# Side-chain replacements in an antibody Fv modelled against a LuxR-related regulator

The target was a LuxR C-terminal-related transcriptional regulator from Streptomyces.

Target sequence (residues cited without a prefix): MSRPGGRLTAHQLDLLRRFAAGETIQQIAVRDRVAASNVGKTAARLRARLGAKSLPHAVDIGHRLGLLGDER

Starting Fv (heavy chain H: and light chain L:, each numbered sequentially): VH: EVQLQQSGAELVRPGASVKLSCTTSGFGIWDTLIHWVKQRPEQGLEWIGRLLLIIDEMKYDPKFQGKATITVDTSSNTAYLHLSSLTSEDTAVYYCDGLLYPLNEHYWGPGTSVTVSS VL: DIVMTQSPSSLTVTTGEKVTMTCKSSQSLLRSSTGRDLLTWYQQKPGQSPKLLIYWMSNRESGVPDRFTGSGSGTDFTLSISGVQAEDLAVYYCQNSLNIPLTFGAGTKLELK

Predicted structure:
């Protein structure tokens, strides 16, 4: 069965792009002045929405789909 | 089985409009990057545009803006290509092709033949 | 628009020969942020839909025989087929996958003698 459908939120897309740029959960939490656990929960939802096994896998999917500035 | 299904051949008159369908089977359209491609018999492949539903994004070759419009019905897992103000230049086979994630597999539909004749 | 120029327009060869065809882009297809050349190759056999052969210049799609090799960089790209087989009769297209519009080359037709 397929994963639940739906758009990435603007926040999820931003987070994916920041991970692709090399930012860590901790760095994002500090810069955005939010708890690291909240960044972690959003990252888990992003990963689940993409069907990714890990955050690096989610980044690779993002590149393949052109979500990260690559057209395909 | 995973595949893209396309609607049947169209014979239409100049000035009419047509709506071509591309339906995902064996997976959901939310998991797919869909492209539309035109092939005229003597002129190879032309990219028309794409649908990236996960961010609600449609992009087009500027040459096809005003000619082609991509829409989607998520409940039926179907993308549509609308072609308007048809001329003989629009006589072609129209393909959809799709990149499926996370499987990272790429499929082409069988194509829909559109013939514009007076 | 990025112009994709393929040569030759057609080739006639005997089974077992090595075939080389080229694709040149009017602009670099290198995405510096990833180090990847965003060039795609397709095969279209007579009466069939195109099939993806190679993405990102050199990555073979699943199920594509290893006799198909993509190479090149920047603006100059090559598709090679080592030991051509009868089922390789097709038109081969390259495509710019870097920037919209995602333009195709005119194709190279491979014919067998």
């Amino acid at each position: 069965m397929s994963r639940p459908g739906g758009r990435l939120t603007a926040h999820q897309l931003d987070l994916l792009r920041r991970f692709a740029a090399g930012e860590t959960i901790q760095q994002i939490a500090v810069r955005d002045r939010v708890a690291a656990s909240n960044v972690g929960k959003t990252a888990a939802r992003l990963r689940a929405r993409l069907g990714a096994k890990s955050l690096p896998h989610a980044v690779d999917i993002g590149h393949r789909l052109g979500l990260l500035g690559d057209e395909r | 089985e995973v595949q893209l299904q396309q609607s049947g051949a169209e014979l239409v008159r100049p000035g009419a409009s047509v709506k071509l369908s591309c339906t995902t089977s064996g997976f959901g359209i939310w998991d797919t990057l869909i492209h539309w491609v035109k092939q005229r018999p003597e002129q190879g492949l032309e990219w028309i545009g794409r649908l990236l539903l996960i961010i609600d994004e449609m992009k087009y070759d500027p040459k096809f803006q005003g000619k082609a419009t991509i829409t989607v019905d998520t409940s039926s897992n179907t993308a549509y290509l609308h072609l308007s103000s048809l001329t003989s230049e629009d006589t072609a086979v129209y393909y959809c092709d799709g990149l499926l994630y996370p499987l990272n597999e790429h499929y082409w539909g069988p194509g829909t033949s559109v013939t514009v004749s007076s | 628009d990025i112009v994709m120029t393929q040569s030759p327009s057609s080739l006639t060869v005997t089974t077992g020969e090595k075939v080389t065809m080229t694709c040149k882009s009017s602009q670099s297809l290198l995405r510096s942020s990833t180090g990847r050349d965003l060039l795609t190759w397709y095969q279209q056999k007579p009466g069939q839909s195109p099939k993806l052969l190679i993405y990102w210049m050199s990555n073979r799609e699943s199920g594509v025989p290893d006799r198909f090799t993509g190479s090149g960089s920047g603006t100059d790209f090559t598709l090679s087929i080592s030991g051509v087989q009868a089922e390789d009769l097709a038109v081969y297209y390259c495509q710019n996958s870097l920037n919209i519009p995602l333009t195709f080359g005119a194709g190279t037709k491979l014919e067998l003698k």

Every structure and binding outcome described here was computed rather than measured.

## 1. H:I54E/H:L99D/L:S97K

H:I54 lay against target residues L8 and R49, sharing a backbone hydrogen bond with L8. H:L99 touched R64, and L:S97 grazed E71 and R72. The mutant was predicted to diminish binding, so the starting Fv remained the working design. In a shifted pose, the new charges paired with R3, R72 and E71 respectively, while older salt bridges to R49 and E71 disappeared. Ion pairs apparently did not compensate for the hydrophobic side chains removed.

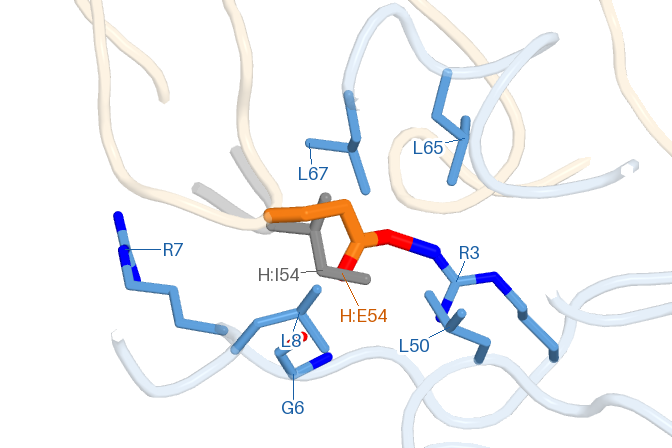
H:I54E near R3, L8, L65 and L67, with the old side chain gray, the new one orange and target residues blue. These views use one predicted model apiece and draw its polar contacts as dashes; a bond that most other predictions lack is treated as absent in the text.

## 2. H:I54Q/H:Y101I/L:R31Y

Besides H:I54, this mutant changed H:Y101, which covered L50, I61 and L65, and L:R31, which bonded to G69 and D70. Predicted binding diminished. The pose moved and L:Y31 found A20, H63 and L68, but H:Q54 kept only its backbone bond and H:I101 reached only L65. Thinner heavy-chain packing was a likely cause.

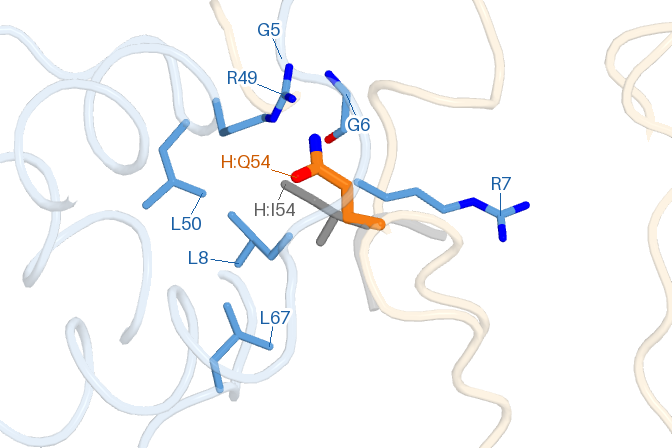
H:I54Q with L8, R49 and L50.

## 3. H:I54E/H:L99W/L:R36N

Glutamate again replaced the isoleucine beside L8, tryptophan replaced the leucine on R64, and asparagine replaced an arginine that brushed D60 and H63. Together they were predicted to diminish binding sharply. No reliable pose emerged, so contacts could not explain the loss.

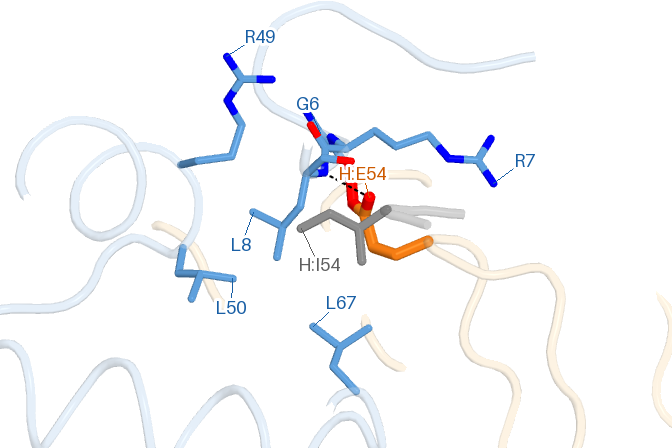
H:I54E with R7, L8, R49 and L67.

## 4. H:H106Y/L:L38A

H:H106 in CDR-H3 only skimmed R72, while L:L38 in CDR-L1 rested against D70. The pair was predicted to boost binding and entered the working design. H:Y106 lightly met R64, L:A38 had no lasting partner, and H:W30 gained packing against R49. The salt bridge from L:R31 to D70 and a hydrogen bond from H:Y101 to R3 were lost. These contacts offered no clear explanation for the gain.

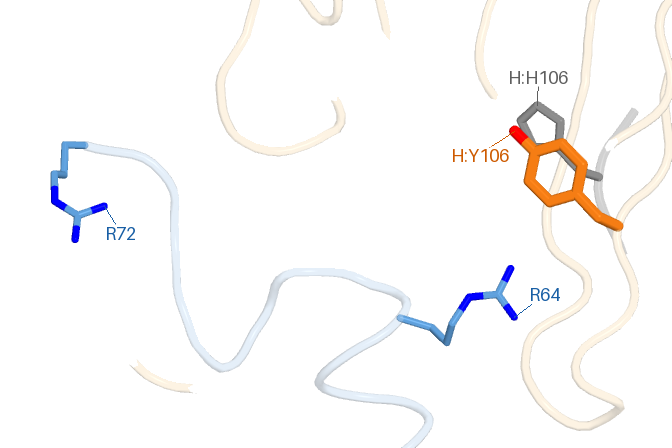
H:H106Y with R64 and R72.

## 5. H:D31K/H:L52S/H:L53E

H:D31 in CDR-H1 formed salt bridges with R3 and R49. In CDR-H2, H:L52 contacted L65 and L67, and H:L53 grazed R7. Modelled binding diminished, and the mutant was dropped. H:E53 paired with R3 and R7 in an altered pose, but H:K31 and H:S52 hardly reached the target. Both reversing a charge near arginines and removing a leucine from a nonpolar patch plausibly hurt.

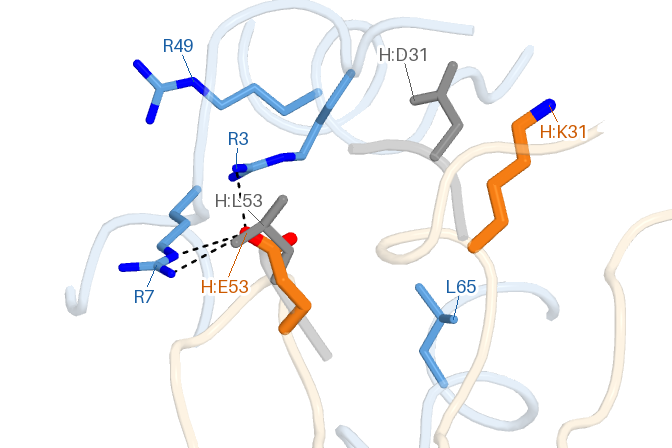
H:L53E and H:D31K with R3, R7, R49 and L65.

## 6. H:I29A/H:P102E

H:I29 had no regular target contact, whereas H:P102 in CDR-H3 sat against G51 and made a backbone hydrogen bond to H57. Predicted binding was essentially unchanged, and neither replacement was kept. H:E102 formed a salt bridge with R3 while H:W30 lost some packing, perhaps an even exchange.

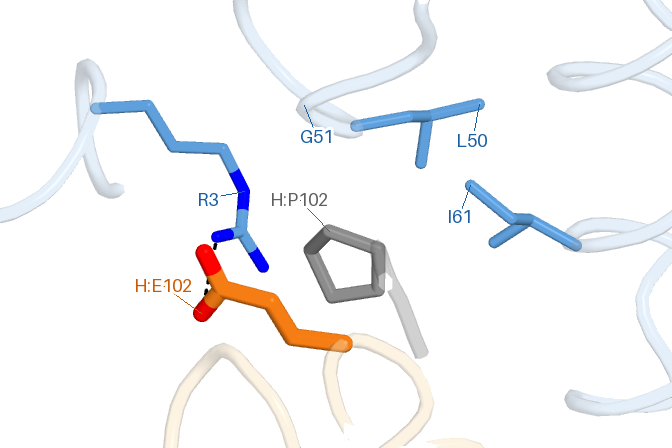
H:P102E with R3, L50, G51 and I61.

## 7. H:R50W/H:L52S

Both replacements fell in CDR-H2, where H:R50 just reached L65 and H:L52 lay across L65 and L67. The prediction was for greatly diminished binding, with no dependable pose. Adding a bulky ring while stripping away neighbouring leucine packing may have spoiled the fit.

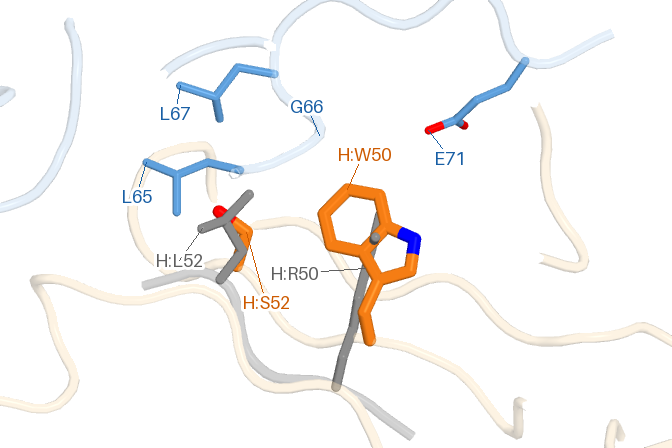
H:L52S and H:R50W with L65, L67 and E71.

## 8. H:R50H/H:Y101N/L:L102Y

Of these residues, only H:Y101 was well engaged, against L50, I61 and L65. H:R50 brushed L65, and L:L102 had no steady partner. This combination was predicted to diminish binding. H:N101 touched L65 and hydrogen-bonded to the L50 backbone, while the other new residues made no consistent contact. As with isoleucine in mutant 2, a smaller side chain seemed unable to cover the surface that tyrosine spanned.

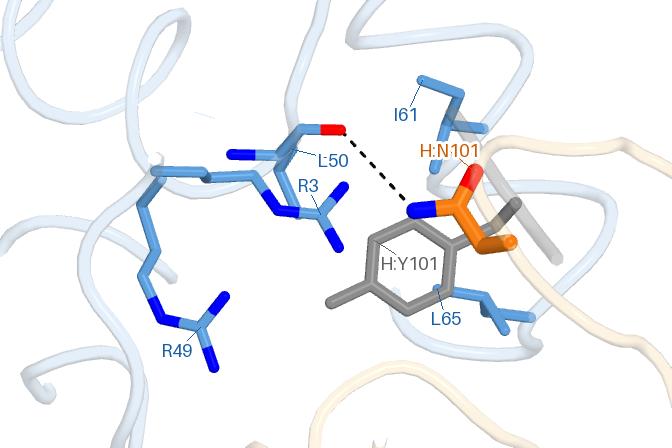
H:Y101N with L50, I61 and L65.

## 9. H:D31G/H:L99F/L:S32A

H:D31 paired with R3 and R49, H:L99 leaned on R64, and L:S32 made no stable contact. Replacing them diminished computed binding. H:F99 reached both R64 and L65, and salt bridges to D70 and R72 appeared elsewhere, but glycine retained neither arginine partner. Loss of the carboxylate may have outweighed the additions.

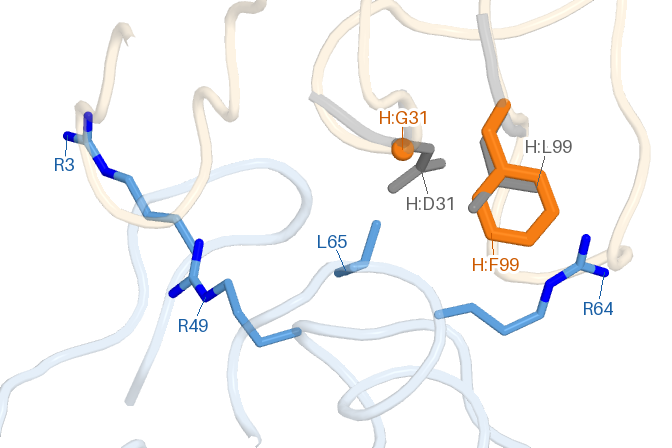
H:L99F and H:D31G with R3, R49, R64 and L65.

## 10. H:G28F/H:R50K

H:G28 lacked a persistent partner, and H:R50 made only glancing contact with L65. Binding was predicted to stay about level, so the working design stood. H:F28 skimmed R3, and H:K50 held no target residue. H:D31 and H:W30 lost their polar bonds to R49, suggesting that those bonds were dispensable.

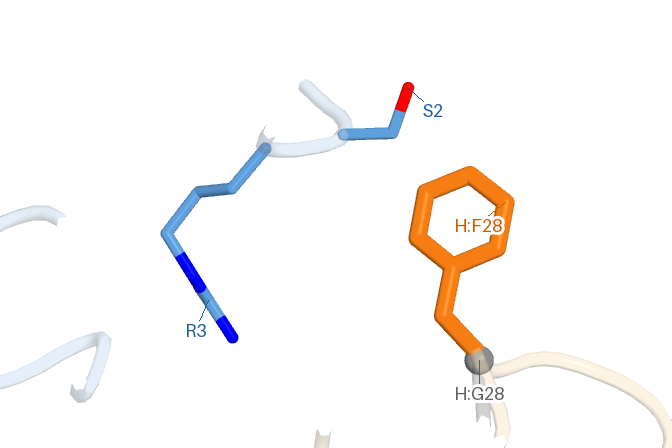
H:G28F with S2 and R3.

## 11. H:D31G/L:L102T

The aspartate bridging R3 and R49 again became glycine, now alongside a replacement at the unengaged L:L102 in CDR-L3. Predicted binding diminished steeply. H:G31 merely grazed L65, as L:T102 did E71 and R72. The missing negative charge was again a likely factor, although the contacts did not show why the loss exceeded that of mutant 9.

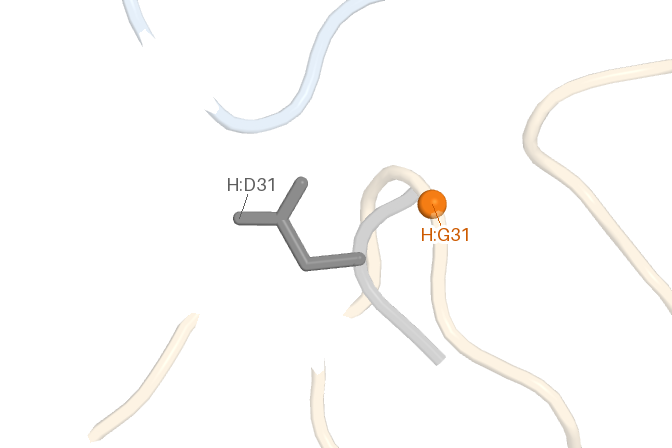
H:D31G, with the old binder laid onto the new pose and no target residue near enough to draw.

## 12. H:L33E/H:L52I/L:N99S

H:L33 and H:L52 both pressed against L65, the latter also against L67, while L:N99 had no steady contact. These replacements were predicted to diminish binding severely. H:E33 stayed on L65, H:I52 scarcely met either leucine, and L:S99 brushed E71. A carboxylate is costly to desolvate against hydrocarbon, and the β-branched isoleucine probably fitted less well than leucine.

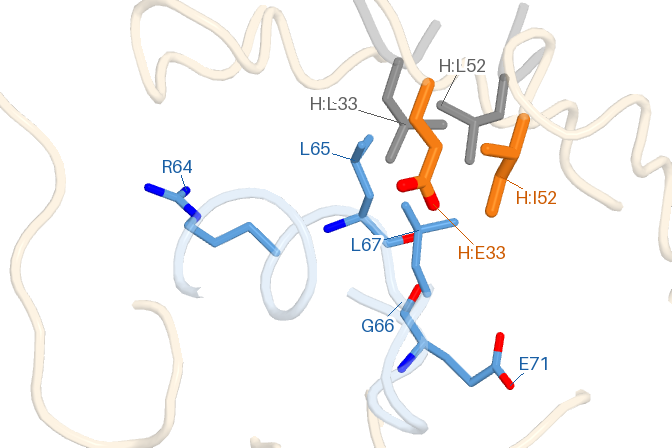
H:L33E and H:L52I with R64, L65 and L67.

## 13. H:I54L/L:R31K

H:I54 contacted L8 and R49, and L:R31 lay against G69, hydrogen-bonding to its backbone. The two conservative replacements boosted predicted binding and were carried forward. H:L54 preserved the isoleucine's contacts, including the backbone bond to L8, and added L50, while L:K31 formed a salt bridge with D70. Leucine's more distal branch may have suited the hydrophobic surface, though either replacement could have supplied the gain.

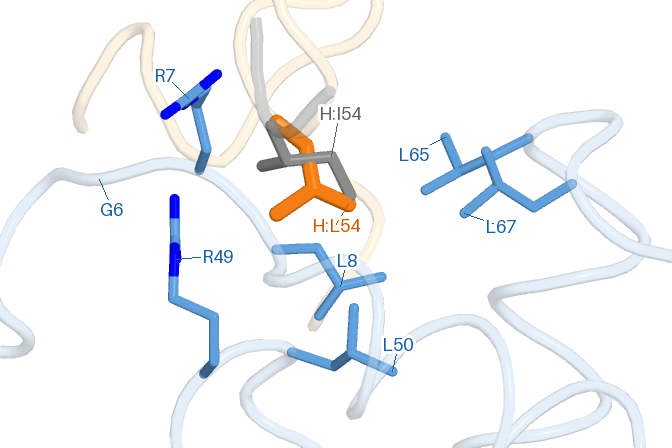
H:I54L with L8, R49 and L50.

## 14. H:I55L/H:K59E/H:P102K

H:I55 nestled against L8 and L67, H:K59 had no lasting partner, and H:P102 lightly met R3, L50, G51, H57 and I61. The mutant was predicted to diminish binding and was set aside. H:L55 added L13, and H:E59 remained unengaged. H:K102 settled on L50 and G51 with its charge near R49, while H:L54 lost L50. Repulsion was a plausible cause, since glutamate had been tolerated in place of the same proline.

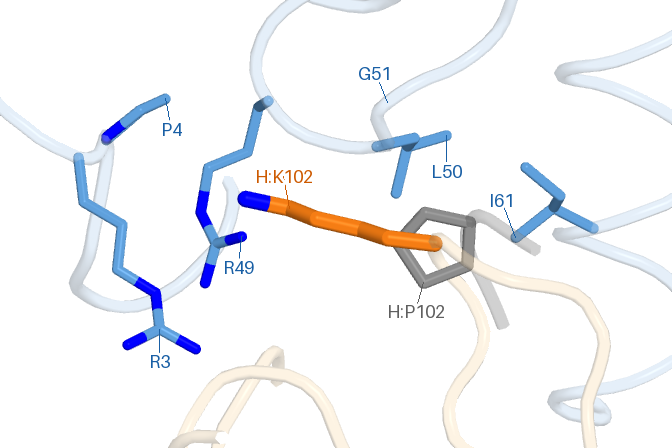
H:P102K with R3, R49, L50 and G51.

## 15. H:P102A/L:R36I

The proline loosely adjoining G51 and H57 became alanine, and L:R36, then without a steady contact, became isoleucine. No appreciable change in binding was predicted, and neither was retained. H:A102 touched G51 and made a backbone hydrogen bond to H57, while L:I36 stayed unengaged. The proline ring appeared unnecessary.

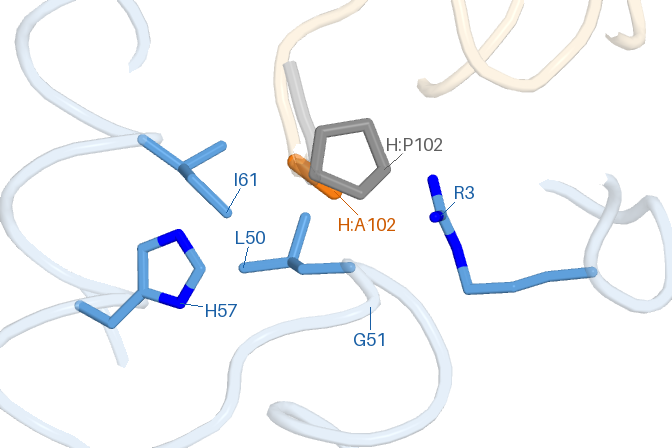
H:P102A with G51, H57 and I61.

## 16. H:R50L/H:L52F/H:L99E

H:R50 by now had no regular contact, whereas H:L52 touched L65 and H:L99 touched R64. Computed binding was greatly diminished, and no trustworthy pose was obtained. Crowding by phenylalanine or loss of nonpolar packing on R64 could have contributed, but the effects could not be separated.

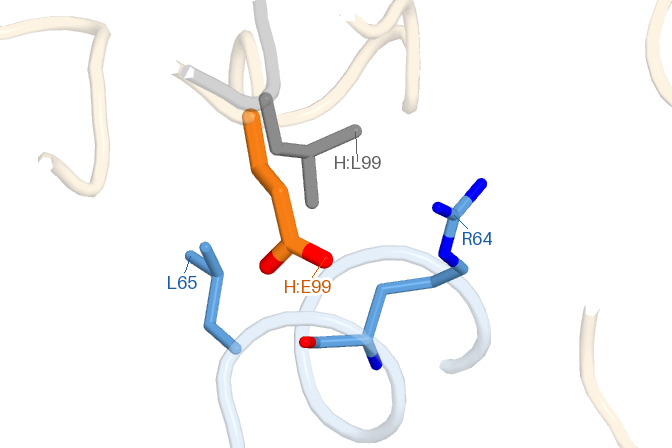
H:L99E with R64 and L65, the mutant laid onto the earlier design's pose.

## 17. L:S32R/L:T34A/L:I100Y

L:T34 in CDR-L1 rested on H63, while L:S32 and L:I100 lacked stable contacts. This mutant was predicted to boost binding and became the working design. L:A34 kept the H63 contact, and L:Y100 found no steady partner. L:R32 gained a backbone hydrogen bond to D70, which may have helped, but it also approached the like-charged R72, so the contacts explained the gain only partly.

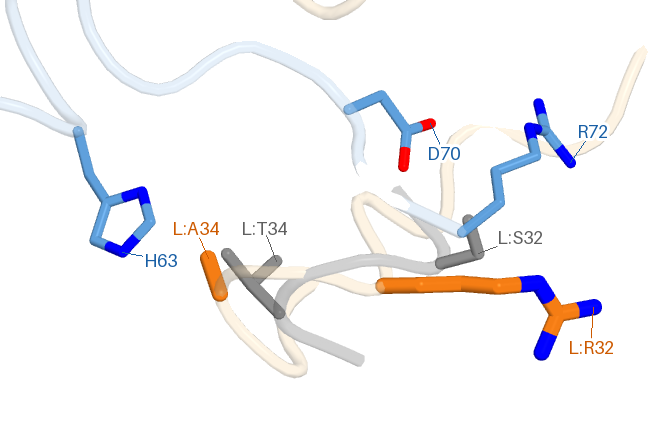
L:S32R and L:T34A with H63, D70 and R72.

## The resulting design and the target's preferences

Mutant 17 was the best design overall, with predicted binding greatly boosted over the start. It carried H:I54L/H:H106Y/L:R31K/L:S32R/L:T34A/L:L38A/L:I100Y.

Final Fv: VH: EVQLQQSGAELVRPGASVKLSCTTSGFGIWDTLIHWVKQRPEQGLEWIGRLLLLIDEMKYDPKFQGKATITVDTSSNTAYLHLSSLTSEDTAVYYCDGLLYPLNEYYWGPGTSVTVSS VL: DIVMTQSPSSLTVTTGEKVTMTCKSSQSLLKRSAGRDALTWYQQKPGQSPKLLIYWMSNRESGVPDRFTGSGSGTDFTLSISGVQAEDLAVYYCQNSLNYPLTFGAGTKLELK

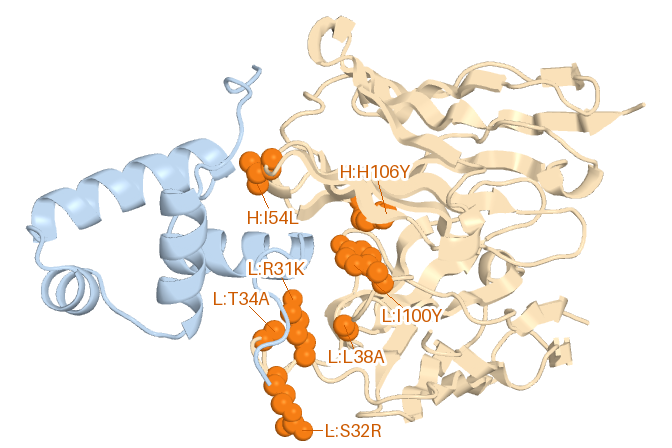
The whole final complex, with the target pale blue, the binder pale orange and side chains differing from the start as orange spheres.

Because every mutant combined replacements, preferences at single positions remained inferences. The predictions favored a hydrophobic heavy-chain centre: leucines at H:33 and H:52 against the L65 and L67 patch, isoleucine at H:55 on L67, and tyrosine at H:101 across L50, I61 and L65. At H:54 they favored leucine, which reached L8, R49 and L50 while preserving the backbone bond to L8.

Around this centre, the favored design met arginines in two ways. The acids H:D31 and H:D56 paired with R3 and R7, beside H:W30 lying along G5 to R7. R64 instead received packing from H:L99 and L:Y55 and a hydrogen bond from H:N104. At the edge, CDR-L1 offered alanine to H63, arginine to D60 and a backbone bond to D70.

The predictions disfavored mutants that removed the H:D31 charge, put polar side chains at H:33, H:52 or H:54, reshaped H:L52, shrank H:Y101, made H:L99 acidic or aromatic, or placed lysine at H:102 near R49. New salt bridges elsewhere did not rescue mutants that gave up the central packing.